The site on this replication-relaxation family protein from Mycobacterium avium posed a problem of mixed chemistry. Its helices and adjoining loops set aspartate and glutamate side chains among leucines, histidines and arginines, so a binder had to cover nonpolar surface while accommodating the charged groups beside it. Substitutions in a nanobody (VHH) were examined against this site. All structures and effects reported here came from a structural model and, although plausible, have not been confirmed by experiment.

Target sequence: MTTPNTGGSDRLHVVLLRLLADHHNALTTAQLRDLATEDLDRVGGVPLVNEVVYRALRTLLRRGTVRRHRSGGRHVQWSLTPSGRAAVHTESRAQ

Starting nanobody: QVKLEESGGGSVQTGGSLRLTCAASGRLSSNSAMGWFRQAPGKEREFVSGIDRKYGLTGYADSVKGRFTISRDNAKNTVDLQMNSLKPEDTAIYYCAARDSIGTLSDPERYDYWGQGTQVTVSS

Folding the sequences together gives this model.
């Protein structure tokens, strides 16, 4: 028995998956925060901090929709898994 | 106010190439993005490719990956779409679009400015 975390979590997850699907390269947490901030601000959202974005990415990682990469040992990068790409398609069609 | 003008459309045979250019007049911020969308008769408008100004990140629809290349000239405020290995299913009106923010590339509702479109026709 757990209540879902609200505060824009579902919307943030959708935006993060879309960003990863839209872009050719894997993206860092900071790039995802920066890119997601502009899209979420259009709906009157609260400014994003890295911790919130990172926690959302960890949730997506646990769900198997994103993959974590460590390249060069400096900043982690994120990309979609096949399951994540399928999830983006389903969300787009529901719109 | 930004205005977009597409050029480079036309007719070509299967396997041919075309290069589209979009020129933006007016001021786009350093946090802007530009993209290409297309619409074939009887179909919905679909994302083709996009590029942001801040990071230079690019994106492509699955149907064009490996065949199309997007590039940006920040000094001229233009974006080019090089289209190689063209197929009849690439036939559509191609629209340039711009947003004065970075973010997702594939969502047409995020784009504030649109060109009038240029026809691309690929014959067998």
């Amino acid at each position: 028995m757990t209540t879902p975390n609200t505060g824009g979590s579902d919307r943030l997850h959708v935006v993060l998956l879309r960003l990863l699907a839209d872009h050719h390269n894997a993206l860092t947490t900071a790039q995802l925060r920066d890119l997601a901030t502009e899209d979420l601000d259009r709906v009157g959202g609260v400014p994003l901090v890295n911790e919130v974005v990172y926690r959302a990415l960890r949730t997506l990682l646990r769900r198997g929709t994103v993959r974590r990469h460590r390249s060069g040992g400096r900043h982690v990068q994120w990309s979609l898994t096949p399951s994540g790409r399928a999830a983006v398609h389903t969300e787009s069609r529901a719109q | 106010q930004v205005k977009l003008e597409e050029s480079g459309g036309g007719s070509v045979q299967t396997g041919g190439s075309l290069r589209l250019t979009c020129a933006a007049s007016g001021r786009l911020s350093s946090n802007s993005a530009m993209g290409w969308f297309r619409q074939a008769p009887g179909k919905e408008r679909e994302f083709v490719s996009g590029i942001d100004r801040k990071y230079g990140l690019t994106g492509y629809a699955d149907s064009v990956k490996g065949r199309f290349t997007i590039s940006r000239d920040n000094a001229k405020n233009t974006v080019d779409l090089q289209m190689n290995s063209l197929k009849p299913e690439d036939t559509a009106i191609y629209y340039c679009a711009a947003r004065d923010s970075i973010g997702t590339l594939s969502d047409p509702e995020r784009y504030d400015y649109w060109g009038q479109g240029t026809q691309v026709t690929v014959s067998s």

Residues were numbered sequentially along each chain, not by an antibody scheme. In the starting model, the nanobody's CDR2 lay against target H23, H24, L27, Q31 and D34, while CDR3 reached from target R18 and D22 across to E38 and D39. Each mutant was built on and compared with the template, meaning the best design up to that point. Substitutions always refer to the nanobody.

K54->N/L57->G, both in CDR2, produced a large predicted loss. K54 had formed a salt bridge with target D34, whereas asparagine made no lasting contact. L57 had rested against target H23 and L27, and glycine only grazed H23. Nanobody D52 gained a hydrogen bond to target H23, and T104 settled against target D39, but I102 drew away from target D34. Losing either the charge pair or the nonpolar cover could have been costly, and this mutant did not separate the two. The starting design remained the template.

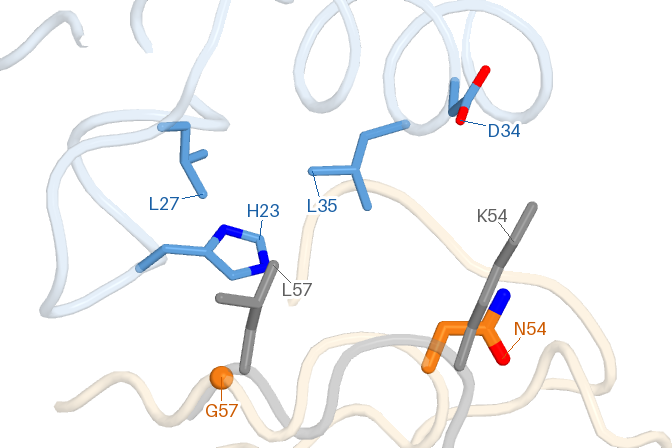
K54->N/L57->G near target H23, L27, D34 and L35, with old side chains in gray, new ones in orange and target residues in blue. The close-ups each come from a single predicted structure, whose polar contacts are dashed; a bond that most other predictions lack is treated as absent in the text.

T58->V/D112->R gave a predicted gain and became the template. Position 58 in CDR2 kept its backbone-to-backbone hydrogen bond with target H24, an interaction that does not require the threonine hydroxyl. Position 112 in CDR3 had no persistent target contact as either residue. Elsewhere, nanobody T104 lay against target D39, and R110 gained a hydrogen bond to the D39 backbone while also approaching the like-charged target R11. Replacing an acid with a base may have suited the acidic site, but neither substitution could be credited alone.

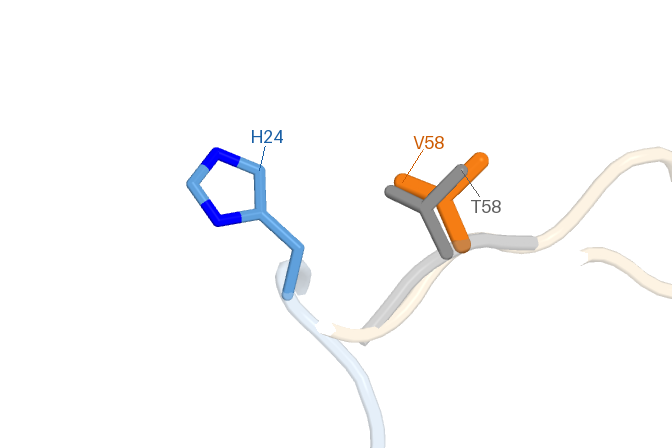
T58->V beside target H24.

A large predicted loss followed T104->V in CDR3, and the mutant was discarded. Threonine had touched target R18, L19 and D39 and had hydrogen-bonded to D39 through both its side chain and its backbone. Valine retained the packing on R18 and L19 but lost its hold on D39, while nanobody R110 came against the like-charged target R42. Because valine is close to threonine in shape but has a methyl in place of the hydroxyl, the result suggested a need for polarity beside the target's carboxylates.

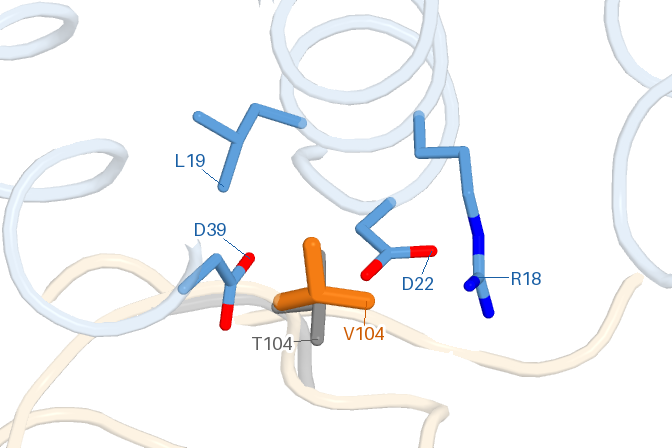
T104->V among target R18, L19, D22 and D39.

N31->R/E109->A yielded a predicted gain, and both substitutions were carried forward. In CDR1, N31 had made no regular contact, whereas the longer, positively charged arginine formed a salt bridge with target D34. Neither glutamate nor alanine at CDR3 position 109 engaged the target, although nanobody R110 no longer sat close to target R11. The new salt bridge was an attractive explanation, but removal of a negative charge might also have contributed.

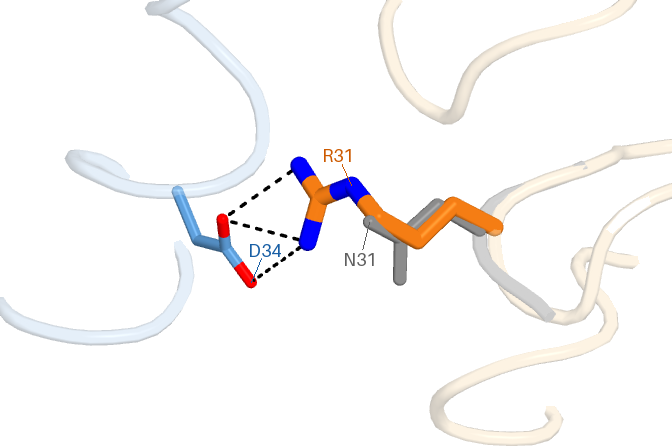
N31->R beside target D34.

With Y55->W in CDR2, the model returned a predicted loss, so tyrosine was kept. Both aromatic residues lay against target Q31 and D34 and hydrogen-bonded to D34. Nanobody R31 gained a salt bridge with target E38, while T104 lost its packing on target L19. The bulkier indole may have altered the seating of the loops, but the contacts offered no clear explanation.

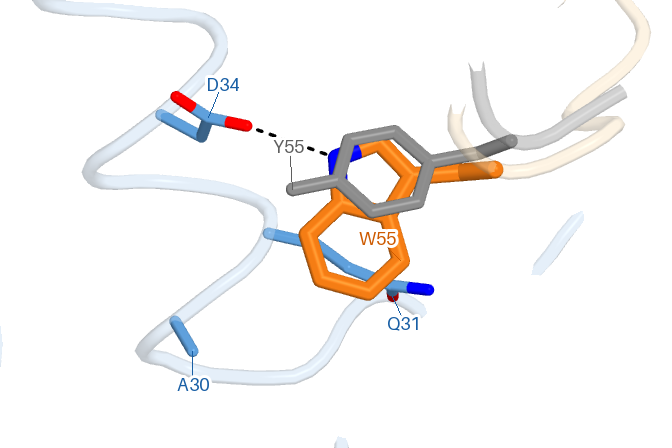
Y55->W against target A30, Q31 and D34.

R31->N/V58->T restored the starting residues at both positions and brought a predicted loss. The salt bridge from position 31 to target D34 disappeared, while the backbone hydrogen bond from position 58 to target H24 survived. This was consistent with a useful role for R31, although a contribution from V58 could not be excluded. Both stayed in the template.

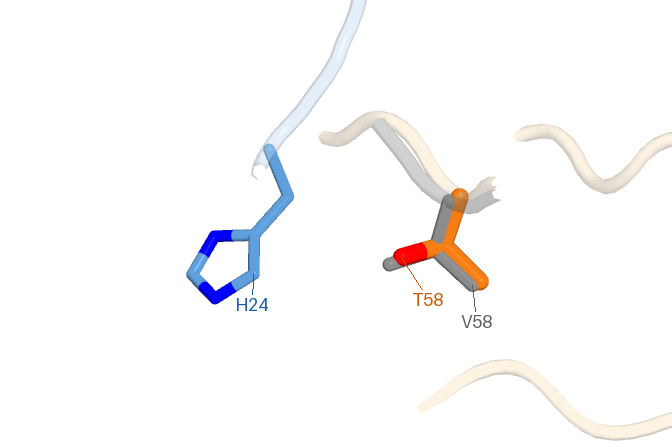
V58->T beside target H24.

S106->F in CDR3 caused a large predicted loss and was not retained. Serine had hydrogen-bonded to target D22 through its hydroxyl as well as its backbone. Phenylalanine preserved the backbone bond but placed a nonpolar ring against the aspartate, probably leaving the carboxylate less well satisfied. An added salt bridge between nanobody R31 and target E38 did not compensate.

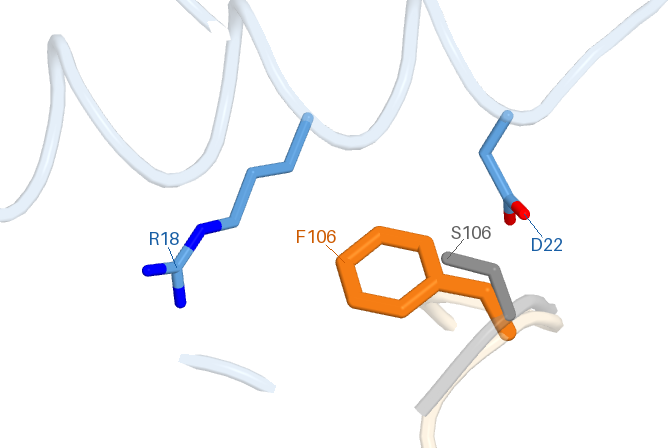
S106->F near target R18 and D22.

For R99->Y, also in CDR3, the outcome was a predicted loss, and the template stood. Arginine had formed a salt bridge with target D39, whereas tyrosine found no stable partner. Nanobody R110 also lost its hydrogen bond to the D39 backbone, though L57 gained contact with target N25. The neutral ring apparently could not replace a positive charge directed at this aspartate.

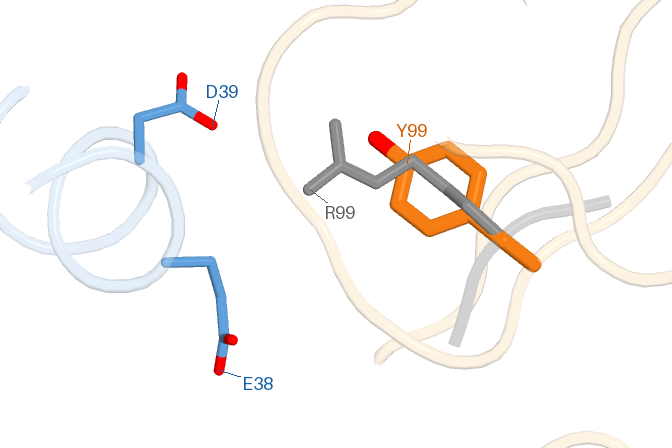
R99->Y near target E38 and D39.

K54->Y/S106->R was set aside after a large predicted loss. Tyrosine at position 54 gave up the salt bridge with target D34 and made no consistent contact in its place. Arginine at position 106 lay against target D22 and formed a salt bridge with it, but the backbone and side-chain hydrogen bonds of serine were gone. The new charge pair thus failed to offset the combined changes, and the cost could not be divided between the positions.

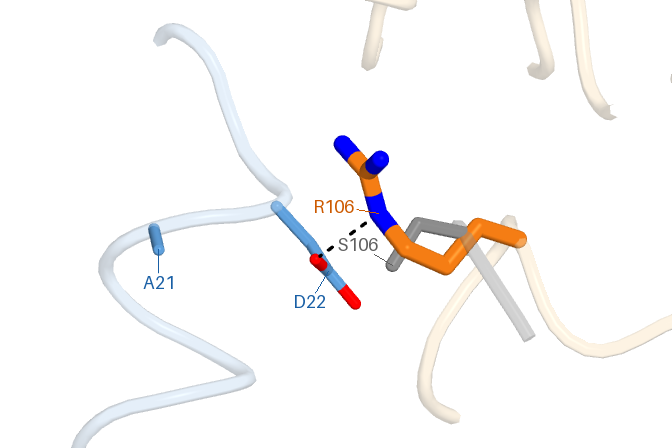
S106->R near target A21 and D22.

L57->N resulted in a large predicted loss, leaving the template unchanged. Leucine had spanned target H23 and L27, whereas asparagine touched only H23. The two side chains are similar in size, so the loss probably reflected the poor match of a polar amide to the target's leucine. It also suggested that removing L57 had contributed to the earlier loss with K54->N/L57->G.

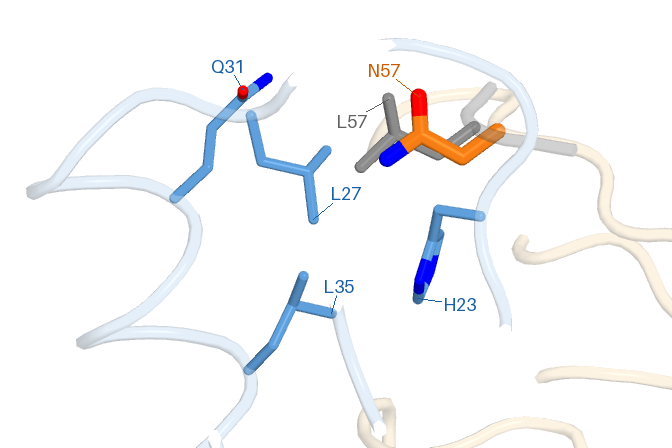
L57->N near target H23, L27, Q31 and L35.

T104->S left the prediction essentially unchanged, and threonine was retained. Serine gave up the packing on target L19 and D39 and the side-chain hydrogen bond to D39, but it kept the backbone bond to D39 and formed a hydrogen bond with target D22. Set beside the valine result, this implied that the hydroxyl mattered more than the methyl, and that either neighboring aspartate could serve as its partner.

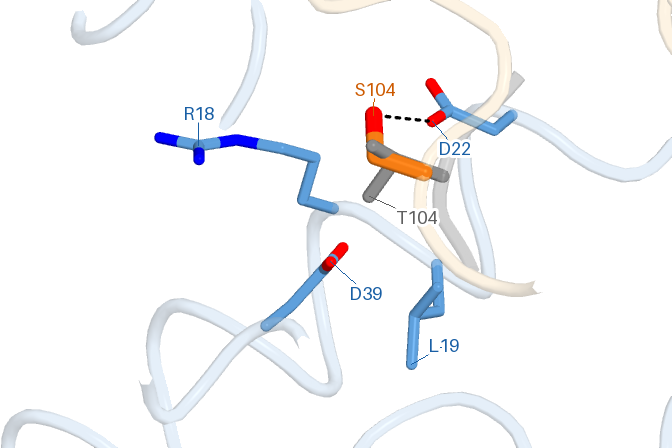
T104->S among target R18, L19, D22 and D39.

A predicted loss accompanied R99->Y/T104->N, which was not adopted. Position 99 again lost its salt bridge with target D39. N104 made only glancing contact with target R18, L19, D22 and D39, without the hydrogen bonds of threonine. Nanobody R110 lost its packing and backbone hydrogen bond at D39, while S101 gained a hydrogen bond to target E38. Since R99->Y alone had been unfavorable, the effect of asparagine was uncertain, although the pair did not show the large loss seen with nonpolar valine.

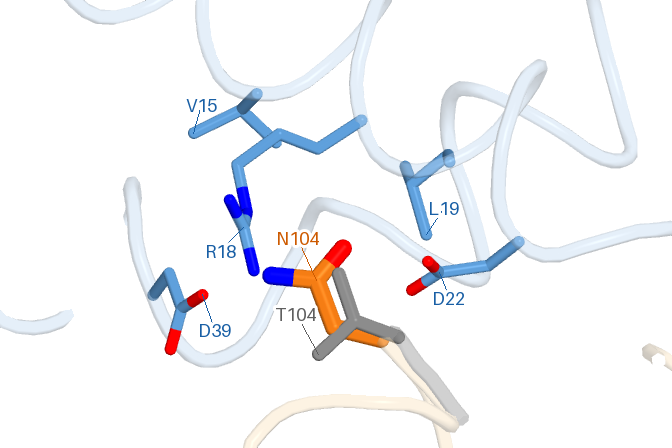
T104->N near target V15, R18, L19, D22 and D39.

G103->R/S106->L, both in CDR3, also led to a predicted loss and was dropped. G103 had lightly brushed target L19, H23, L35 and D39, whereas arginine lay against L19 and formed a salt bridge with D39. Leucine at position 106 lost the hydrogen bonds to target D22, and the nanobody shifted on the target. Its L57 and V58 made new contacts around target H24 and N25, but R99 lost its salt bridge with D39, S101 left target E38 and T104 left L19. The new arginine therefore appeared to replace existing interactions rather than add to them, although either substitution could have driven the shift.

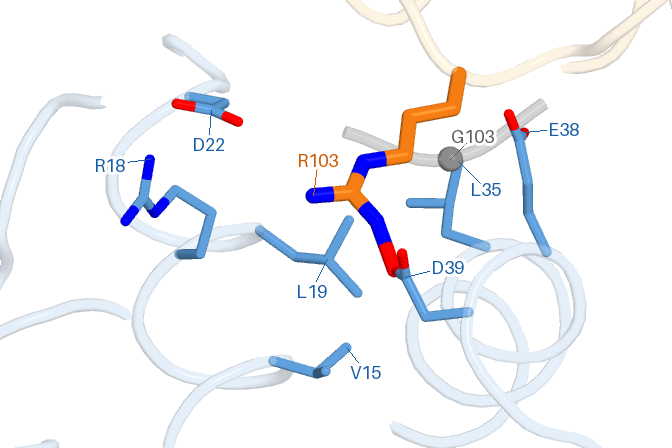
G103->R among target V15, R18, L19, D22, L35, E38 and D39.

R110->H in CDR3 made no appreciable predicted difference, and the template kept arginine. Histidine still rested against target D39 but formed neither the salt bridge nor the hydrogen bond to its backbone. These polar contacts seemed dispensable, perhaps because nanobody R99 already supplied a countercharge for D39.

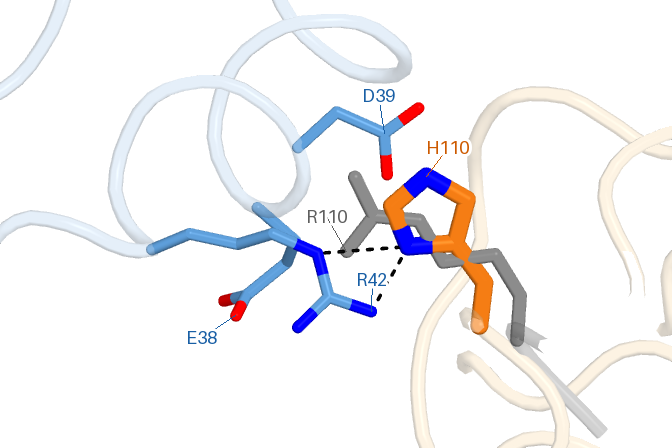
R110->H near target E38, D39 and R42.

R99->I/G103->S incurred a large predicted loss and was abandoned. Isoleucine could not maintain the salt bridge with target D39. Serine, in place of the lightly touching glycine, pressed against D39 and hydrogen-bonded to it, but nanobody T104 lost its backbone bond to that residue and I102 lost its packing on target D34 and L35. New hydrogen bonds from nanobody R31 to the D34 backbone and from S101 to target E38 were not enough. A side chain at position 103 may have disturbed the loop, though its effect was confounded with the removal of R99.

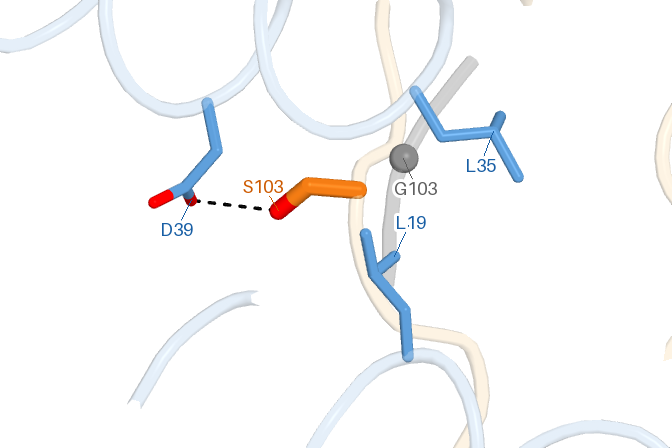
G103->S near target L19, L35 and D39.

D107->V in CDR3 delivered a predicted gain and entered the template. Neither residue made sustained contact with the target, so direct interactions did not explain the result. Removing a negative charge from a loop facing an acidic surface may have reduced longer-range repulsion, or valine may have favored the bound shape of the loop.

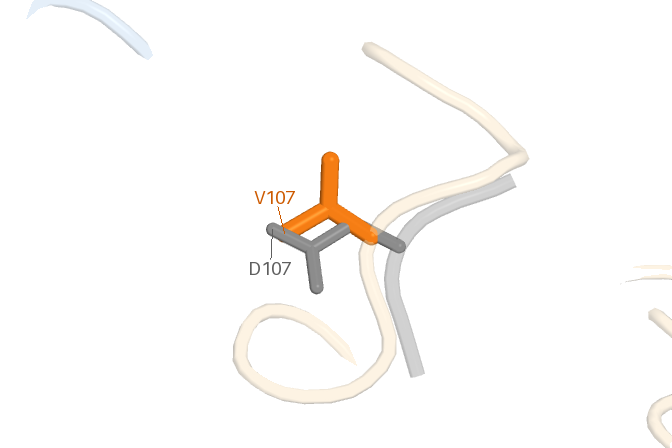
D107->V, with no target residue close enough to be drawn.

S101->G/R110->Y, both in CDR3, registered a predicted loss and was not carried forward. S101 had rested against target E38, which glycine scarcely reached. Tyrosine at position 110 stayed against target D39 but lost the hydrogen bond to its backbone and the salt bridges that arginine made with D39 and D41 in this template. Nanobody T104 and L105 lost packing on target L19 and D22, respectively, while R31 paired with E38 and Y60 met target H24. Because histidine had been tolerated at position 110, the missing charge alone was an unconvincing cause. The tyrosine's bulk or the glycine's flexibility may have mattered.

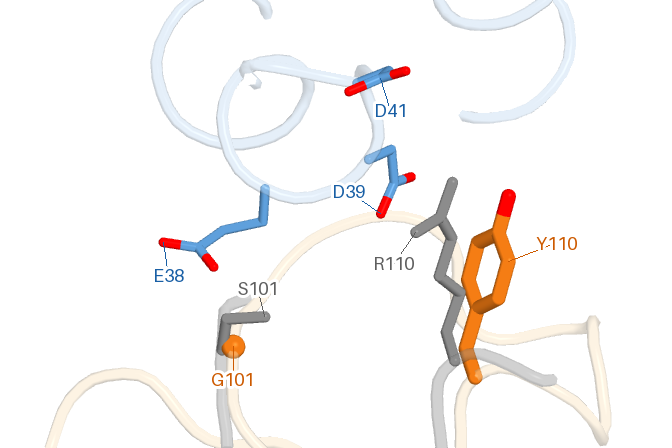
S101->G/R110->Y near target E38, D39 and D41.

G103->F gave a large predicted loss, and glycine was kept. The model could no longer place the nanobody reliably, so no new contacts could be assigned. Glycine had sat just within reach of target L19, H23, L35 and D39, and there was probably too little room for a rigid aromatic ring. This agreed with the rearrangements in the mutants carrying arginine or serine here.

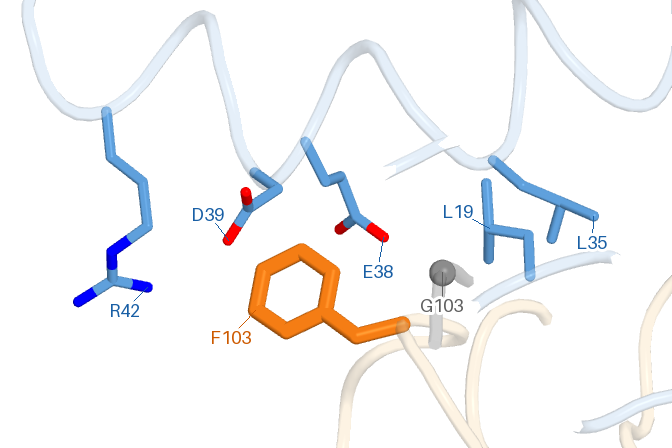
G103->F near target L19, L35, E38, D39 and R42.

R31->L/L57->P likewise showed a large predicted loss and was discarded. Its binding orientation was too uncertain to interpret. Leucine at position 31 lacked the charge that had paired with target D34, while proline removed the side chain that had covered target H23 and L27 and may have constrained the CDR2 backbone. Either change could have contributed.

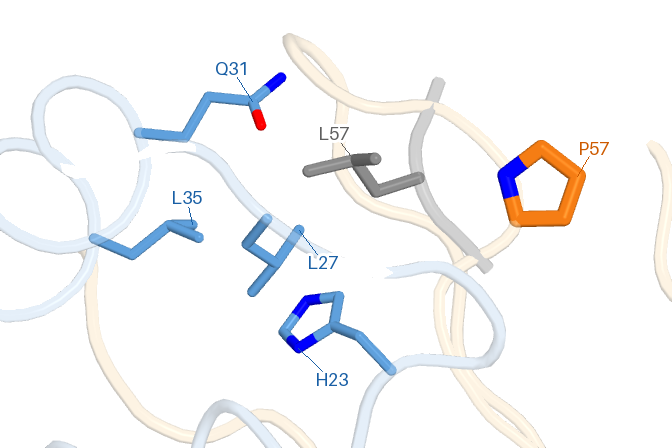
L57->P, overlaid on the template's pose, near target H23, L27, Q31 and L35.

The best design overall was the template carrying N31->R/T58->V/D107->V/E109->A/D112->R. It represented a large predicted gain over the starting nanobody, and its interface was modelled with confidence.

Final nanobody: QVKLEESGGGSVQTGGSLRLTCAASGRLSSRSAMGWFRQAPGKEREFVSGIDRKYGLVGYADSVKGRFTISRDNAKNTVDLQMNSLKPEDTAIYYCAARDSIGTLSVPARYRYWGQGTQVTVSS

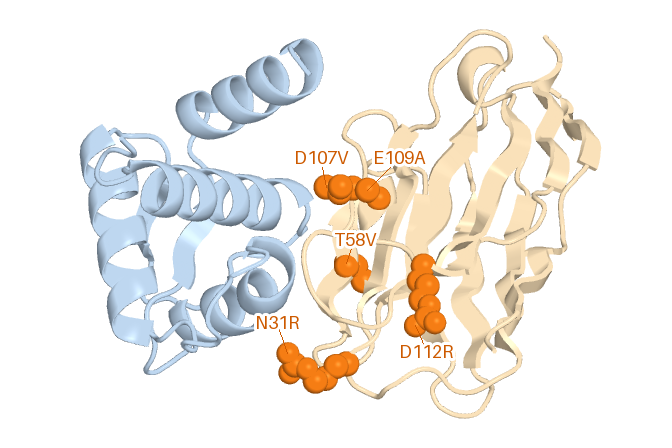
The whole final complex, with the target in pale blue, the nanobody in pale orange and side chains that differ from the start as orange spheres.

Taken together, the predictions favored a binder that met the target's acids with positive charges and small hydroxyl groups while covering its leucines. Target D39 was best served by arginine at position 99 and threonine or serine at 104, and target D22 by serine at 106. Target D34 was met by Y55, which was preferred to tryptophan, and by R31 and K54, although those basic residues were changed only alongside other substitutions. The patch formed by target H23 and L27 favored leucine at 57, and position 103 appeared to need the small size of glycine. Position 110 accepted arginine or histidine, and position 58 bonded to target H24 through its backbone. Nanobody I102 and L105 supplied further packing but were never varied.

Every predicted gain included removal of a CDR3 acid that made no direct contact, at position 107, 109 or 112, though only D107->V was tested alone. The predictions argued against a nonpolar residue at 104, bulky residues at 103 or 106, a polar or shortened side chain at 57, and loss of the charge at 99, as well as against new salt bridges made at the expense of the existing hydrogen bonds and packing.